# Changing an antibody Fv against Transcription factor IIS-like protein

The target was Transcription factor IIS-like protein: MAAFWLGTIKNMIDVKVICDACDKEIITESIVIQEERFADGLINAFFVCSSCGKKHHLLYHDDKTKELQAKIQACDDIHQKAKKKALVRKLKARLDQINNRV

The starting Fv, numbered sequentially along each chain, was: VH: QVQLVESGGGVAQPGRSLRLSCAASGFSFNIYAMHWVRQAPGKGLEWVAGIGSFLFNKYYTDSVKGRFTISRDNSRSTLYLDINSLRAEDTAVYYCARTWFLFDDLEFDLWGLGTLVTVSS VL: DIQVTQSPSSLSAFVGDRVTITCRASQGISYYLNWYQQKPGRAPKLLISSASGLERGVPSRFTASGSGTHFTLTISSLQPEDFATYYCQQGKSPRHVAFGGGTKVDIK

Predicted starting complex, target first:
């Protein structure tokens, strides 16, 4: 499921992206986030250049980060601000841990 | 320790070029957006440029477009600012700072100590 | 582009005073407003994110509120270490980040 990265892509709308392998423009609205799962439970989020097929790594994540993201999205911004902030802090820490190792 | 360290500041003449660097350590640089924020002597904070974590989307304040280039090298955990056609009004302390890539607003939760650029004839 | 305007630009106060700083956005920015403290010769420090969320280690005498276009930062009992310049910053638009002009809080 690519919904986890949709917020990141939305912030990049109207941005010119150039593939560093083939030098062709990648239209950000056409980017499809794909996932591959490894045996140790790590998940690589990536997209593929439609022109040359190069895989562009975005980040590693896991099922715990997906669980945290779902809890964050379920928070009421008005009444659960402190809870949401604590969950975001946990998500940042775990993503930092995962991606600092690889 | 999580830190950002700027370098490359100094005195330069108008019309010249300068490269600022910001070295990151203690965190996963590649999952943060990075920014330059400057502060002229006795003045407030001015956001200058930002660069995305994954797609390297670049944003600039209007006064620097066409002269400044922001870039990053994730393999070296380093942010750059190439400043061309320096002007007196570019004199400032230049800070690098990070924002997180996902969900929340653009909050600068980590800053460097700054590097001073002085443009004088 | 979204501009933010702070008031006052400066104030003088005694230790123990209650002070309030206001930030106004030119367009609605929901809760995407952050507050920073900067002491002379130092980098800014994030105090408040998402309009009202205290960052870790920030004393409880700091409170903030607001949404849409009107935001406030309040220090309930000013301490010697709170004499600094405070900035608001809109965080809604990644294309045009904007800081307020700052509020210098001086000892009286």
């Amino acid at each position: 499921m690519a919904a986890f990265w949709l917020g990141t892509i939305k912030n990049m709308i109207d941005v010119k992206v150039i593939c560093d392998a083939c030098d062709k423009e990648i239209i950000t609205e056409s980017i499809v986030i794909q996932e591959e799962r490894f045996a140790d439970g790590l998940i690589n989020a990536f997209f593929v250049c439609s022109s040359c097929g190069k895989k562009h790594h975005l980040l590693y994540h896991d099922d715990k980060t997906k669980e945290l993201q779902a809890k964050i999205q379920a928070c009421d911004d008005i009444h659960q601000k402190a809870k949401k902030k604590a969950l975001v802090r946990k998500l940042k820490a775990r993503l930092d841990q995962i991606n600092n190792r690889v | 320790q999580v830190q950002l360290v700027e370098s490359g500041g100094g005195v330069a003449q108008p019309g010249r070029s300068l490269r600022l660097s910001c070295a990151a350590s203690g965190f996963s640089f590649n999952i943060y957006a990075m920014h330059w924020v400057r502060q002229a002597p006795g003045k407030g904070l001015e956001w200058v440029a930002g660069i995305g974590s994954f797609l390297f989307n670049k944003y600039y304040t209007d006064s620097v477009k066409g002269r400044f280039t922001i870039s990053r090298d994730n393999s070296r955990s380093t942010l750059y600012l190439d400043i061309n056609s320096l002007r007196a009004e570019d004199t400032a302390v230049y800070y690098c700072a990070r924002t997180w890539f996902l969900f929340d607003d653009l909050e600068f939760d980590l800053w460097g100590l700054g590097t001073l650029v002085t443009v004088s004839s | 582009d979204i501009q933010v305007t702070q008031s006052p630009s400066s104030l003088s106060a005694f230790v123990g005073d209650r002070v309030t700083i206001t930030c106004r956005a030119s367009q609605g920015i929901s809760y995407y407003l952050n507050w920073y403290q900067q002491k002379p010769g130092r980098a800014p420090k994030l105090l408040i994110s998402s309009a009202s969320g205290l960052e870790r280690g920030v004393p409880s005498r700091f409170t903030a509120s607001g949404s849409g276009t009107h935001f406030t930062l309040t220090i309930s009992s000013l301490q010697p270490e709170d004499f600094a310049t405070y900035y608001c910053q809109q965080g809604k638009s990644p294309r045009h980040v904007a800081f307020g002009g700052g509020t210098k809080v001086d000892i009286k």

All structures and binding effects described here were computed, and none was measured.

## Step 1: Light-chain R56W

Light-chain R56W left predicted binding about the same. The arginine had sat near the target's Arg89, a pairing of like charges, and the tryptophan found no steady contact. Any repulsion there probably mattered little. The starting design remained the template, the best design so far and the base for the next change.

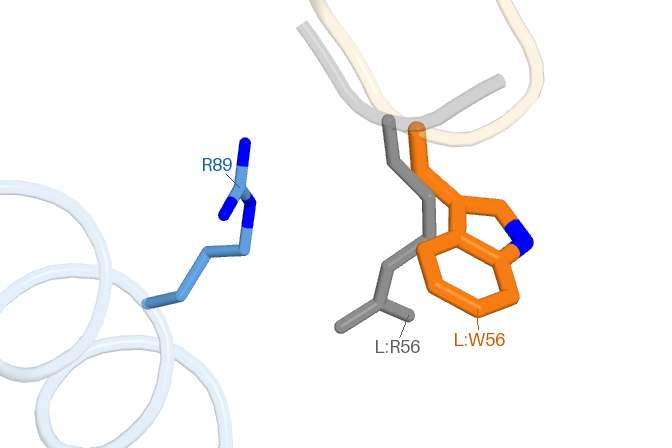
Light-chain R56W near target Arg89, with the old side chain in gray, the new one in orange and the target in blue. The close-ups each come from a single predicted structure, whose polar contacts are dashed; the text goes by what most predictions agree on, which may be fewer bonds.

## Step 2: Heavy-chain N57D/W100F/L102Y

Heavy-chain N57D/W100F/L102Y was expected to help, and it became the template. Asp57 still lay against target Met12 and Val15, and Tyr102 against target Phe4. The smaller ring of Phe100 kept target Lys92 and Leu95 but gave up Val88 and Leu91. Heavy-chain Tyr32 came to rest on target Asp96, while heavy-chain Ser28 lost a backbone hydrogen bond to it. These contacts did not clearly explain the gain or single out one change.

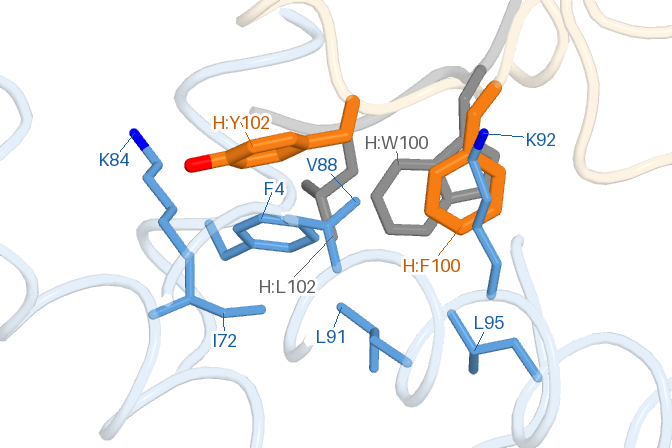
Heavy-chain W100F/L102Y with target Phe4, Val88, Leu91, Lys92 and Leu95.

## Step 3: Heavy-chain F54H/L55Y

Predicted binding was weaker with heavy-chain F54H/L55Y, which was dropped. His54 stayed on target Leu58 and hydrogen-bonded to its backbone, but lost Leu59. Heavy-chain Leu55 had nestled among target Met12, Val17, Ile31 and Phe47, whereas tyrosine held no lasting contact. This hydrophobic patch may have had no room for a larger, more polar side chain.

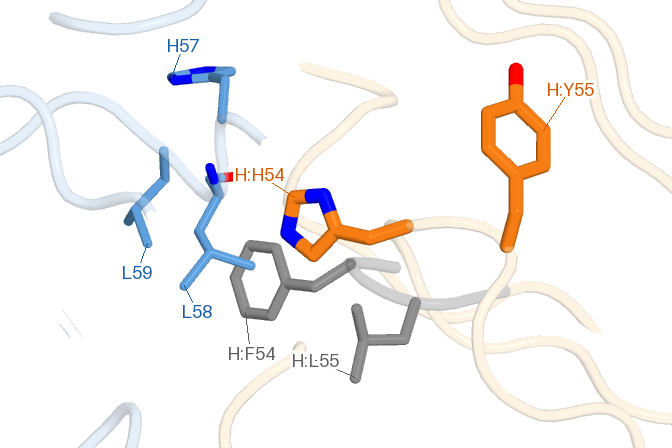
Heavy-chain F54H/L55Y with target His57, Leu58 and Leu59, the old binder laid onto the new pose.

## Step 4: Heavy-chain Y32S/F100H/F103Q

Heavy-chain Y32S/F100H/F103Q was expected to hurt greatly and was not kept. Tyr32 had both leaned on and hydrogen-bonded to target Asp96, and the short serine did neither. His100 retained target Lys92 and Leu95 and bonded to Asp96 itself. Gln103, replacing a residue with no steady partner, only grazed target Lys92. Light-chain Tyr31 also left target Lys81. The new polar contact apparently could not offset the loss of hydrophobic ring surface.

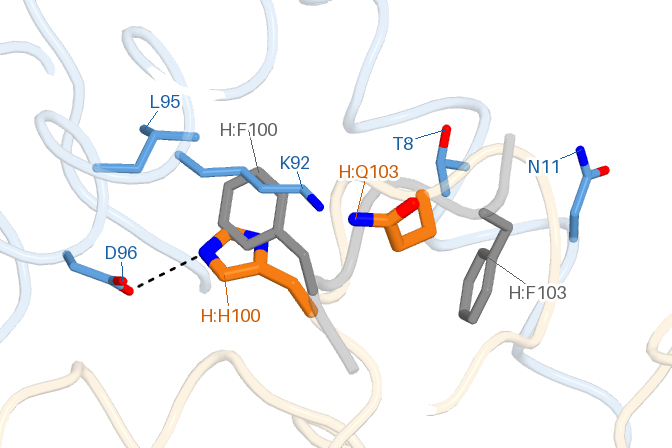
Heavy-chain F100H/F103Q with target Thr8, Asn11, Lys92, Leu95 and Asp96.

## Step 5: Heavy-chain I31L and light-chain G53I

Heavy-chain I31L with light-chain G53I gave stronger predicted binding, and both entered the template. Leu31 kept target Leu95 and Asn99 and also reached Leu59. Where glycine had offered no side chain, Ile53 lay along a target helix at Lys81, Ala82 and Lys85; the hydrocarbon stems of lysines can make good hydrophobic partners. Heavy-chain Asn30 gained a hydrogen bond to the target's Leu58 backbone, and heavy-chain Tyr102 met target Ile72. Added packing was a plausible cause, though neither change was tested alone.

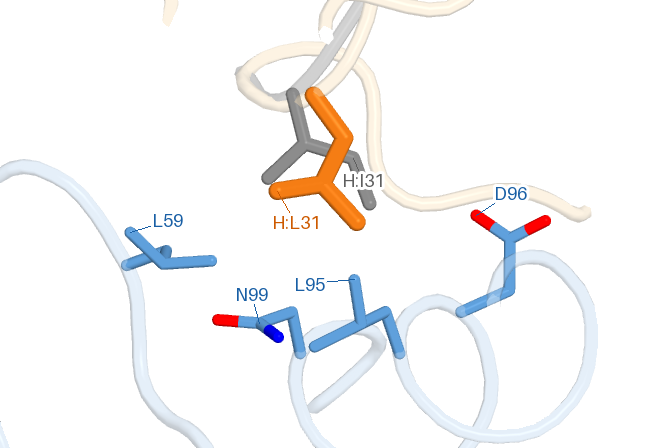
Heavy-chain I31L with target Leu59, Leu95, Asp96 and Asn99.

## Step 6: Heavy-chain F100M and light-chain S50G

Combining heavy-chain F100M and light-chain S50G weakened predicted binding, so the template stood. Met100 kept target Lys92 and added Leu95, but Gly50 lost the serine's backbone hydrogen bond to target Lys81. Heavy-chain Phe101 also came away from target Phe4 and Leu95. Both new residues are more flexible than those they replaced and may have loosened their loops.

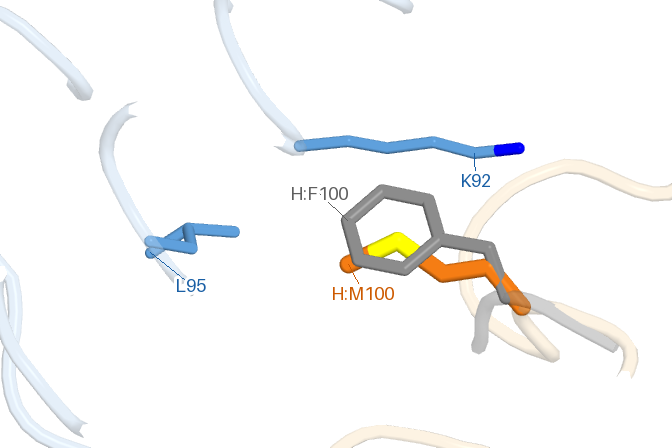
Heavy-chain F100M with target Lys92 and Leu95.

## Step 7: Heavy-chain G26Y/F54D

Heavy-chain G26Y/F54D was expected to hurt and was set aside. Gly26 had only brushed target Asn100, and tyrosine found no steady partner. Phe54 had covered target Leu58 and Leu59, both of which aspartate abandoned. A charged group suits leucines poorly, making this the likelier cause. Heavy-chain Asn30 and Tyr32 lost their hydrogen bonds to the target as well.

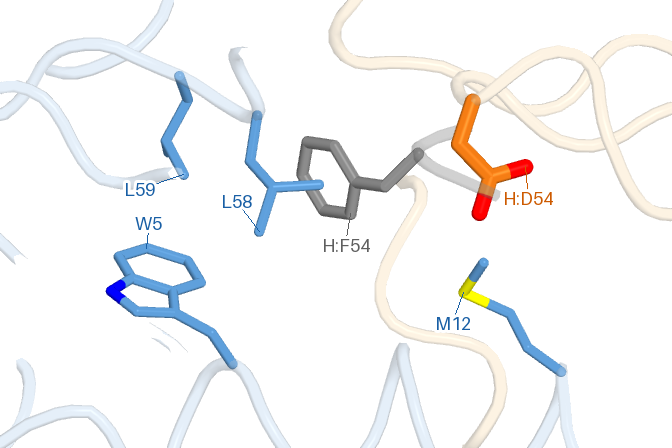
Heavy-chain F54D with target Trp5, Met12, Leu58 and Leu59.

## Step 8: Light-chain S52T/P94G

Light-chain S52T/P94G was predicted to be roughly neutral and was not adopted. Threonine, which shares serine's hydroxyl, preserved the hydrogen bond to target Lys81. Position 94 stayed at the fringe, skimming target Met12 instead of Asn11. Heavy-chain Asp57 left target Met12 and Val15, perhaps offset by heavy-chain Tyr59 reaching the same methionine.

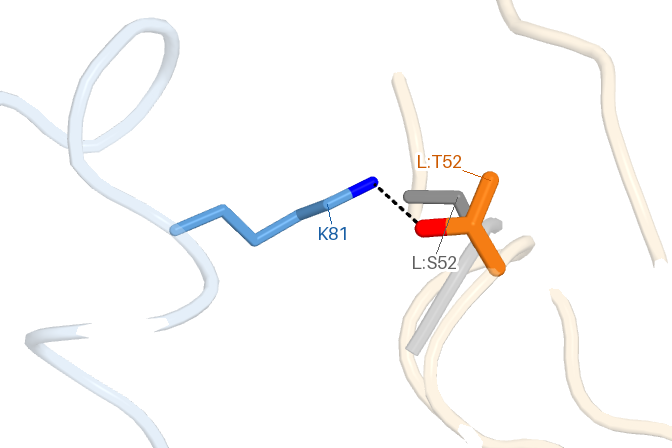
Light-chain S52T with target Lys81.

## Step 9: Light-chain I53Y

Predicted binding hardly moved with light-chain I53Y, and the template kept isoleucine. Tyrosine still rested on target Lys81 and Ala82, trading Lys85 for a hydrogen bond to the Ala82 backbone. Light-chain Ser52 lost its bond to target Lys81. The site seemed to accept either an aliphatic or an aromatic side chain.

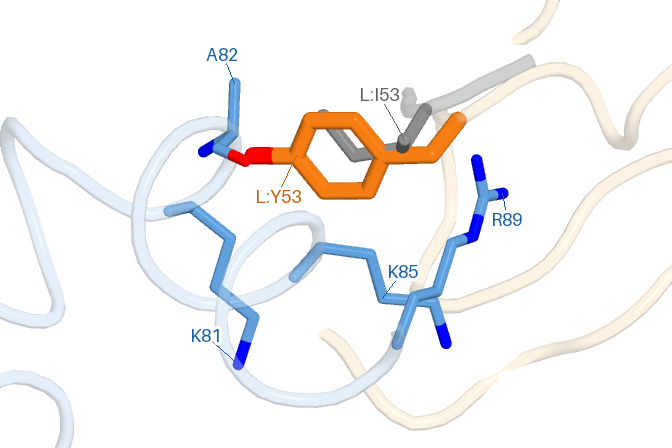
Light-chain I53Y with target Lys81, Ala82, Lys85 and Arg89.

## Step 10: Heavy-chain F100V and light-chain S52H

Heavy-chain F100V with light-chain S52H made predicted binding weaker, and neither was kept. Val100 still touched target Lys92, while His52 lay against target Lys81 without the serine's hydrogen bond. Heavy-chain Ser28 and Asn30 lost hydrogen bonds to target Asp96 and Leu58, respectively. New packing by heavy-chain residues 101 to 103 apparently did not compensate.

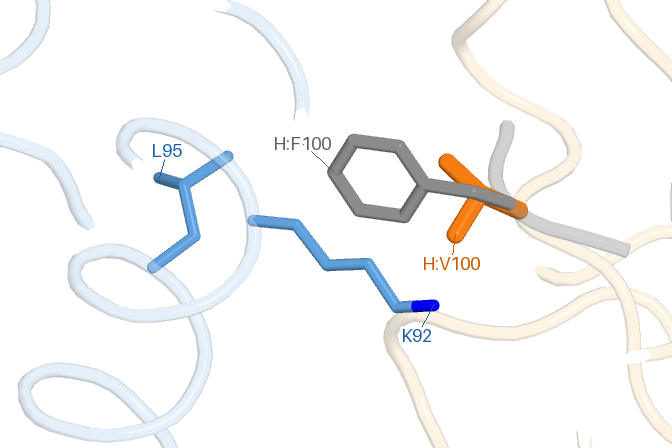
Heavy-chain F100V with target Lys92 and Leu95.

## Step 11: Light-chain R95K

Light-chain R95K made little difference to predicted binding, so arginine stayed. It had hydrogen-bonded to the backbone of target Asn11 and Ile13, whereas lysine settled against target Asp14 in a salt bridge. The two positive side chains seemed to find interactions of similar worth.

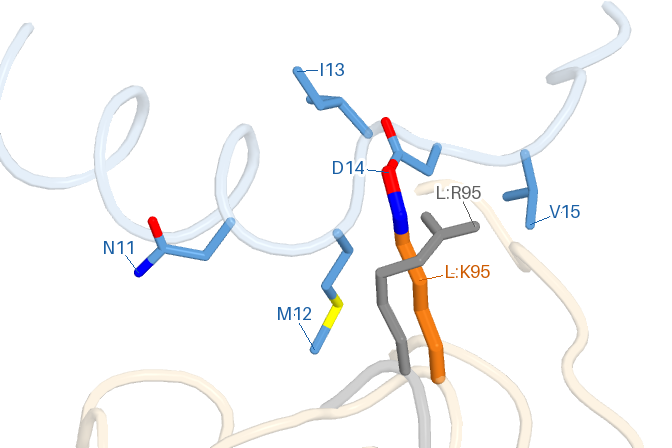
Light-chain R95K with the target stretch from Asn11 to Val15.

## Step 12: Heavy-chain L31Q/F101D and light-chain I53V

With heavy-chain L31Q/F101D and light-chain I53V, predicted binding was far weaker, and the template was unchanged. Phe101 had sat among target Phe4, Trp5, Leu59 and Leu95, but aspartate merely grazed Thr8. Gln31 also lost target Leu95, while Val53 kept the isoleucine's partners. Hydrogen bonds from heavy-chain Ser28 and Asn30 to the target backbone disappeared too. Replacing a ring in a hydrophobic cluster with a charge was probably the main cost, though it was not tested separately.

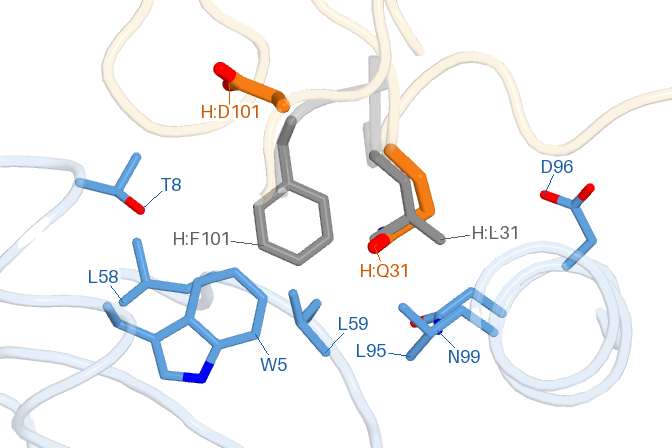
Heavy-chain L31Q/F101D with target Trp5, Thr8, Leu59, Leu95 and Asn99.

## Step 13: Heavy-chain Y102W and light-chain S49K

Heavy-chain Y102W with light-chain S49K was expected to hurt and was discarded. Trp102 touched target Phe4, Ile72 and Leu91, just as tyrosine had. Ser49, a framework residue, had hydrogen-bonded to target Lys85, whereas lysine simply lay against it. Light-chain Ser50 took over that bond, but light-chain Arg56 came near target Arg89. Extra positive charge beside this basic helix may have been unfavorable, though the bulkier tryptophan could also have contributed.

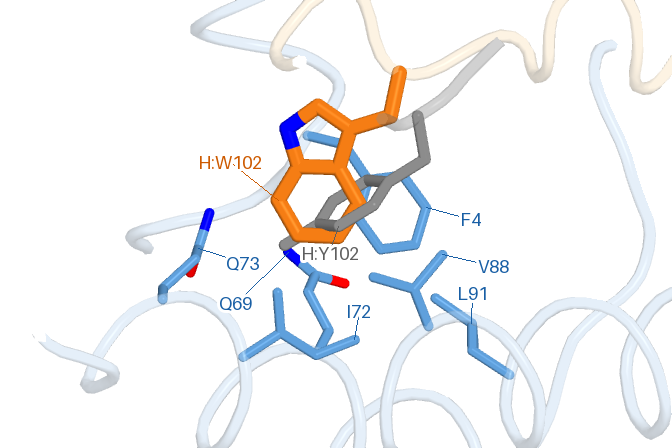
Heavy-chain Y102W with target Phe4, Ile72, Val88 and Leu91.

## Step 14: Heavy-chain G26T

Heavy-chain G26T was expected neither to help nor to hurt, and glycine remained. Both residues made only glancing contact with target Asn100, which suggested that this edge position contributed little.

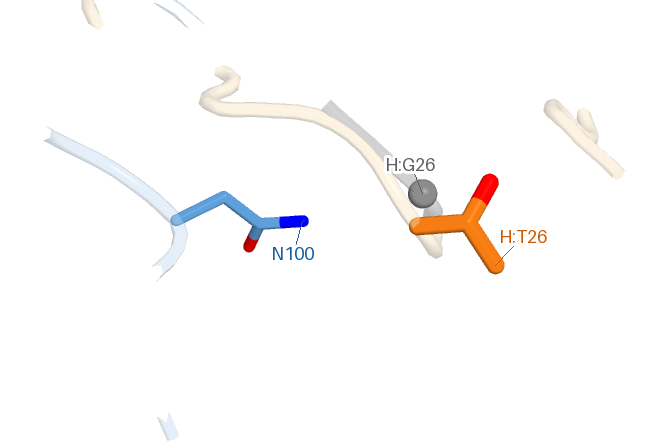
Heavy-chain G26T with target Asn100.

## Step 15: Heavy-chain S28A

Heavy-chain S28A strengthened predicted binding and joined the template. Removing the hydroxyl ended the serine's hydrogen bonds to the backbone of target Asp96 and Asn100. Alanine kept its own backbone bond to target Asp96 and rested on Asn100 as well as Asn99, although heavy-chain Phe101 lost target Phe4. Because this change came alone, the gain could be assigned to it. A hydroxyl must shed water to bind, so a snug methyl group may have been the better bargain.

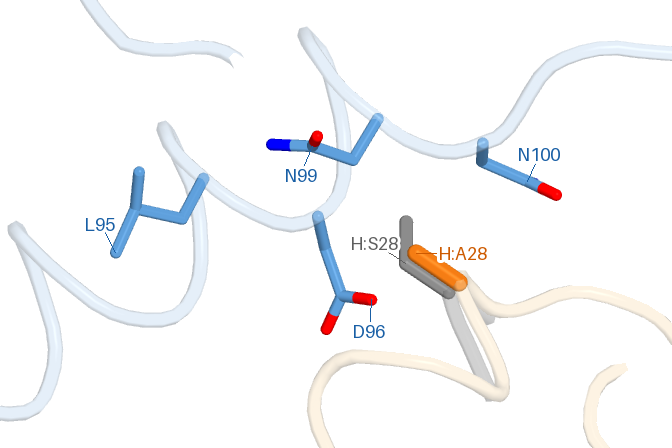
Heavy-chain S28A with target Leu95, Asp96, Asn99 and Asn100.

## Step 16: Heavy-chain N30Y and light-chain S52Q

Predicted binding was weaker after heavy-chain N30Y and light-chain S52Q, so both were dropped. Tyr30 exchanged the asparagine's bond to the target's Leu58 backbone for bonds to His57 and Asn99, and it lay on target Leu59 and Asn99. Gln52 lost the hydrogen bond to target Lys81 and scarcely touched it. Heavy-chain Tyr32 and Tyr59 left target Lys92 and Val15, respectively. Together, these losses may have outweighed the new contacts.

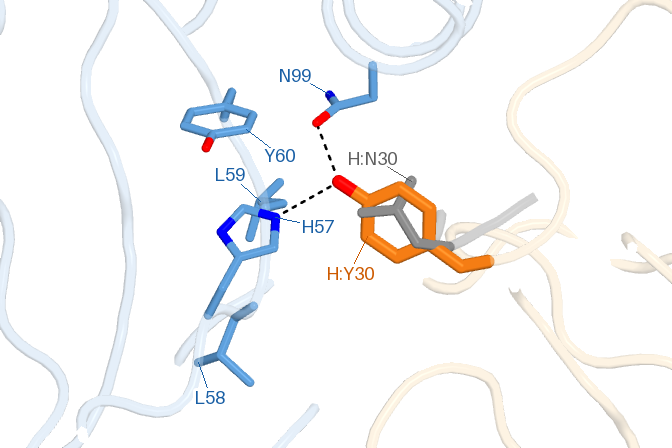
Heavy-chain N30Y with target His57, Leu58, Leu59 and Asn99.

## Step 17: Heavy-chain A28T/L55Y/F100E

Heavy-chain A28T/L55Y/F100E was expected to hurt severely and was not carried forward. Thr28 added a hydrogen bond to target Asp96, and Glu100 formed a salt bridge with target Lys92. However, Leu55 had fitted against target Ile9, Val17 and Phe47, while tyrosine only skimmed Val17 and Asp20. Heavy-chain Leu31, Tyr32 and Tyr102 also lost some packing. As in step 3, tyrosine seemed a poor fit at position 55, though it was never tried alone.

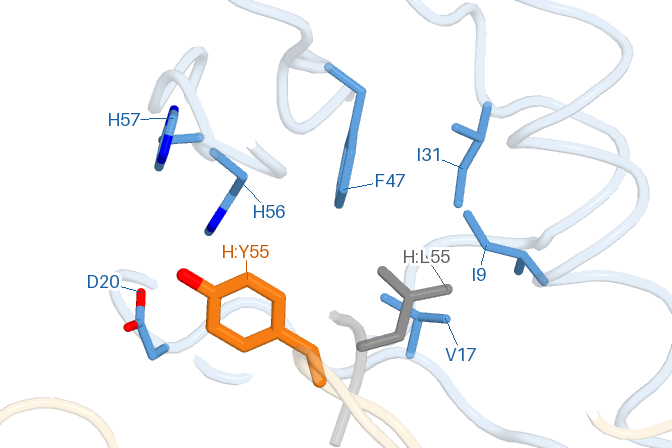
Heavy-chain L55Y with target Ile9, Val17, Asp20, Ile31 and Phe47.

## Step 18: Heavy-chain N30Q/Y102L/F103P

Heavy-chain N30Q/Y102L/F103P left predicted binding essentially level, and the template held. Gln30 bonded to the target backbone at Asn99 instead of Leu58. Leu102 kept target Phe4 and swapped Ile72 and Leu91 for Trp5 and Thr8. Pro103 gave up target Val88, while heavy-chain Gly26 gained a backbone bond to target Asn100. Gains and losses appeared to balance.

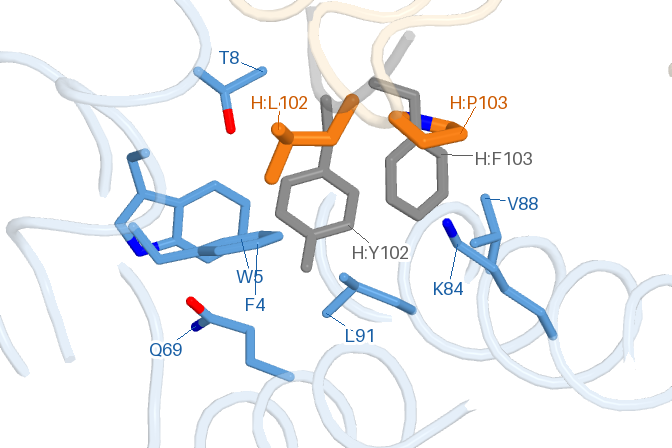
Heavy-chain Y102L/F103P with target Phe4, Trp5, Thr8, Val88 and Leu91.

## The final design

The best design was the template from step 15, carrying heavy-chain S28A/I31L/N57D/W100F/L102Y and light-chain G53I. Its predicted binding was far stronger than that of the starting design, and its interface was modelled with moderate confidence.

Its sequence was: VH: QVQLVESGGGVAQPGRSLRLSCAASGFAFNLYAMHWVRQAPGKGLEWVAGIGSFLFDKYYTDSVKGRFTISRDNSRSTLYLDINSLRAEDTAVYYCARTFFYFDDLEFDLWGLGTLVTVSS VL: DIQVTQSPSSLSAFVGDRVTITCRASQGISYYLNWYQQKPGRAPKLLISSASILERGVPSRFTASGSGTHFTLTISSLQPEDFATYYCQQGKSPRHVAFGGGTKVDIK

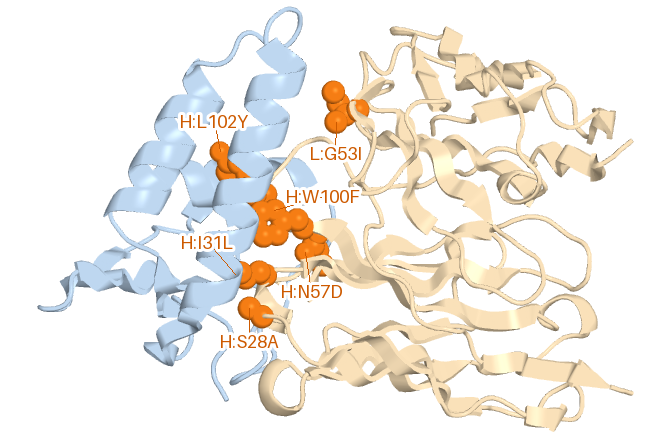
The whole final complex, with the target in pale blue, the binder in pale orange and the side chains that differ from the start as orange spheres.

## What the target wanted from a binder

The predictions favored a hydrophobic center supplied by the heavy chain. Phe101 met target Trp5, Leu59 and Leu95, and Leu31 shared those leucines. Phe54 covered target Leu58 and Leu59, while Leu55 fitted against target Ile9, Val17 and Phe47. Phenylalanine at heavy-chain 100, beside target Lys92, belonged to the best designs, and either tyrosine or leucine served at heavy-chain 102 against target Phe4.

Around that center, they favored a small alanine at heavy-chain 28 and a tyrosine at heavy-chain 32, both near target Asp96. Along the target's Lys81 to Lys85 helix, they favored serines at light-chain 49 and 50, serine or threonine at 52, and isoleucine or tyrosine at 53. Either arginine or lysine suited light-chain 95, near target Asp14.

The predictions disfavored designs with aspartate at heavy-chain 54 or 101, tyrosine at heavy-chain 55, histidine or a non-aromatic residue at heavy-chain 100, lysine at light-chain 49, or histidine or glutamine at light-chain 52. Those changes all came in combinations, so their individual costs remained inferences. Across these steps, a new hydrogen bond or salt bridge did not rescue predicted binding when central hydrophobic packing was lost.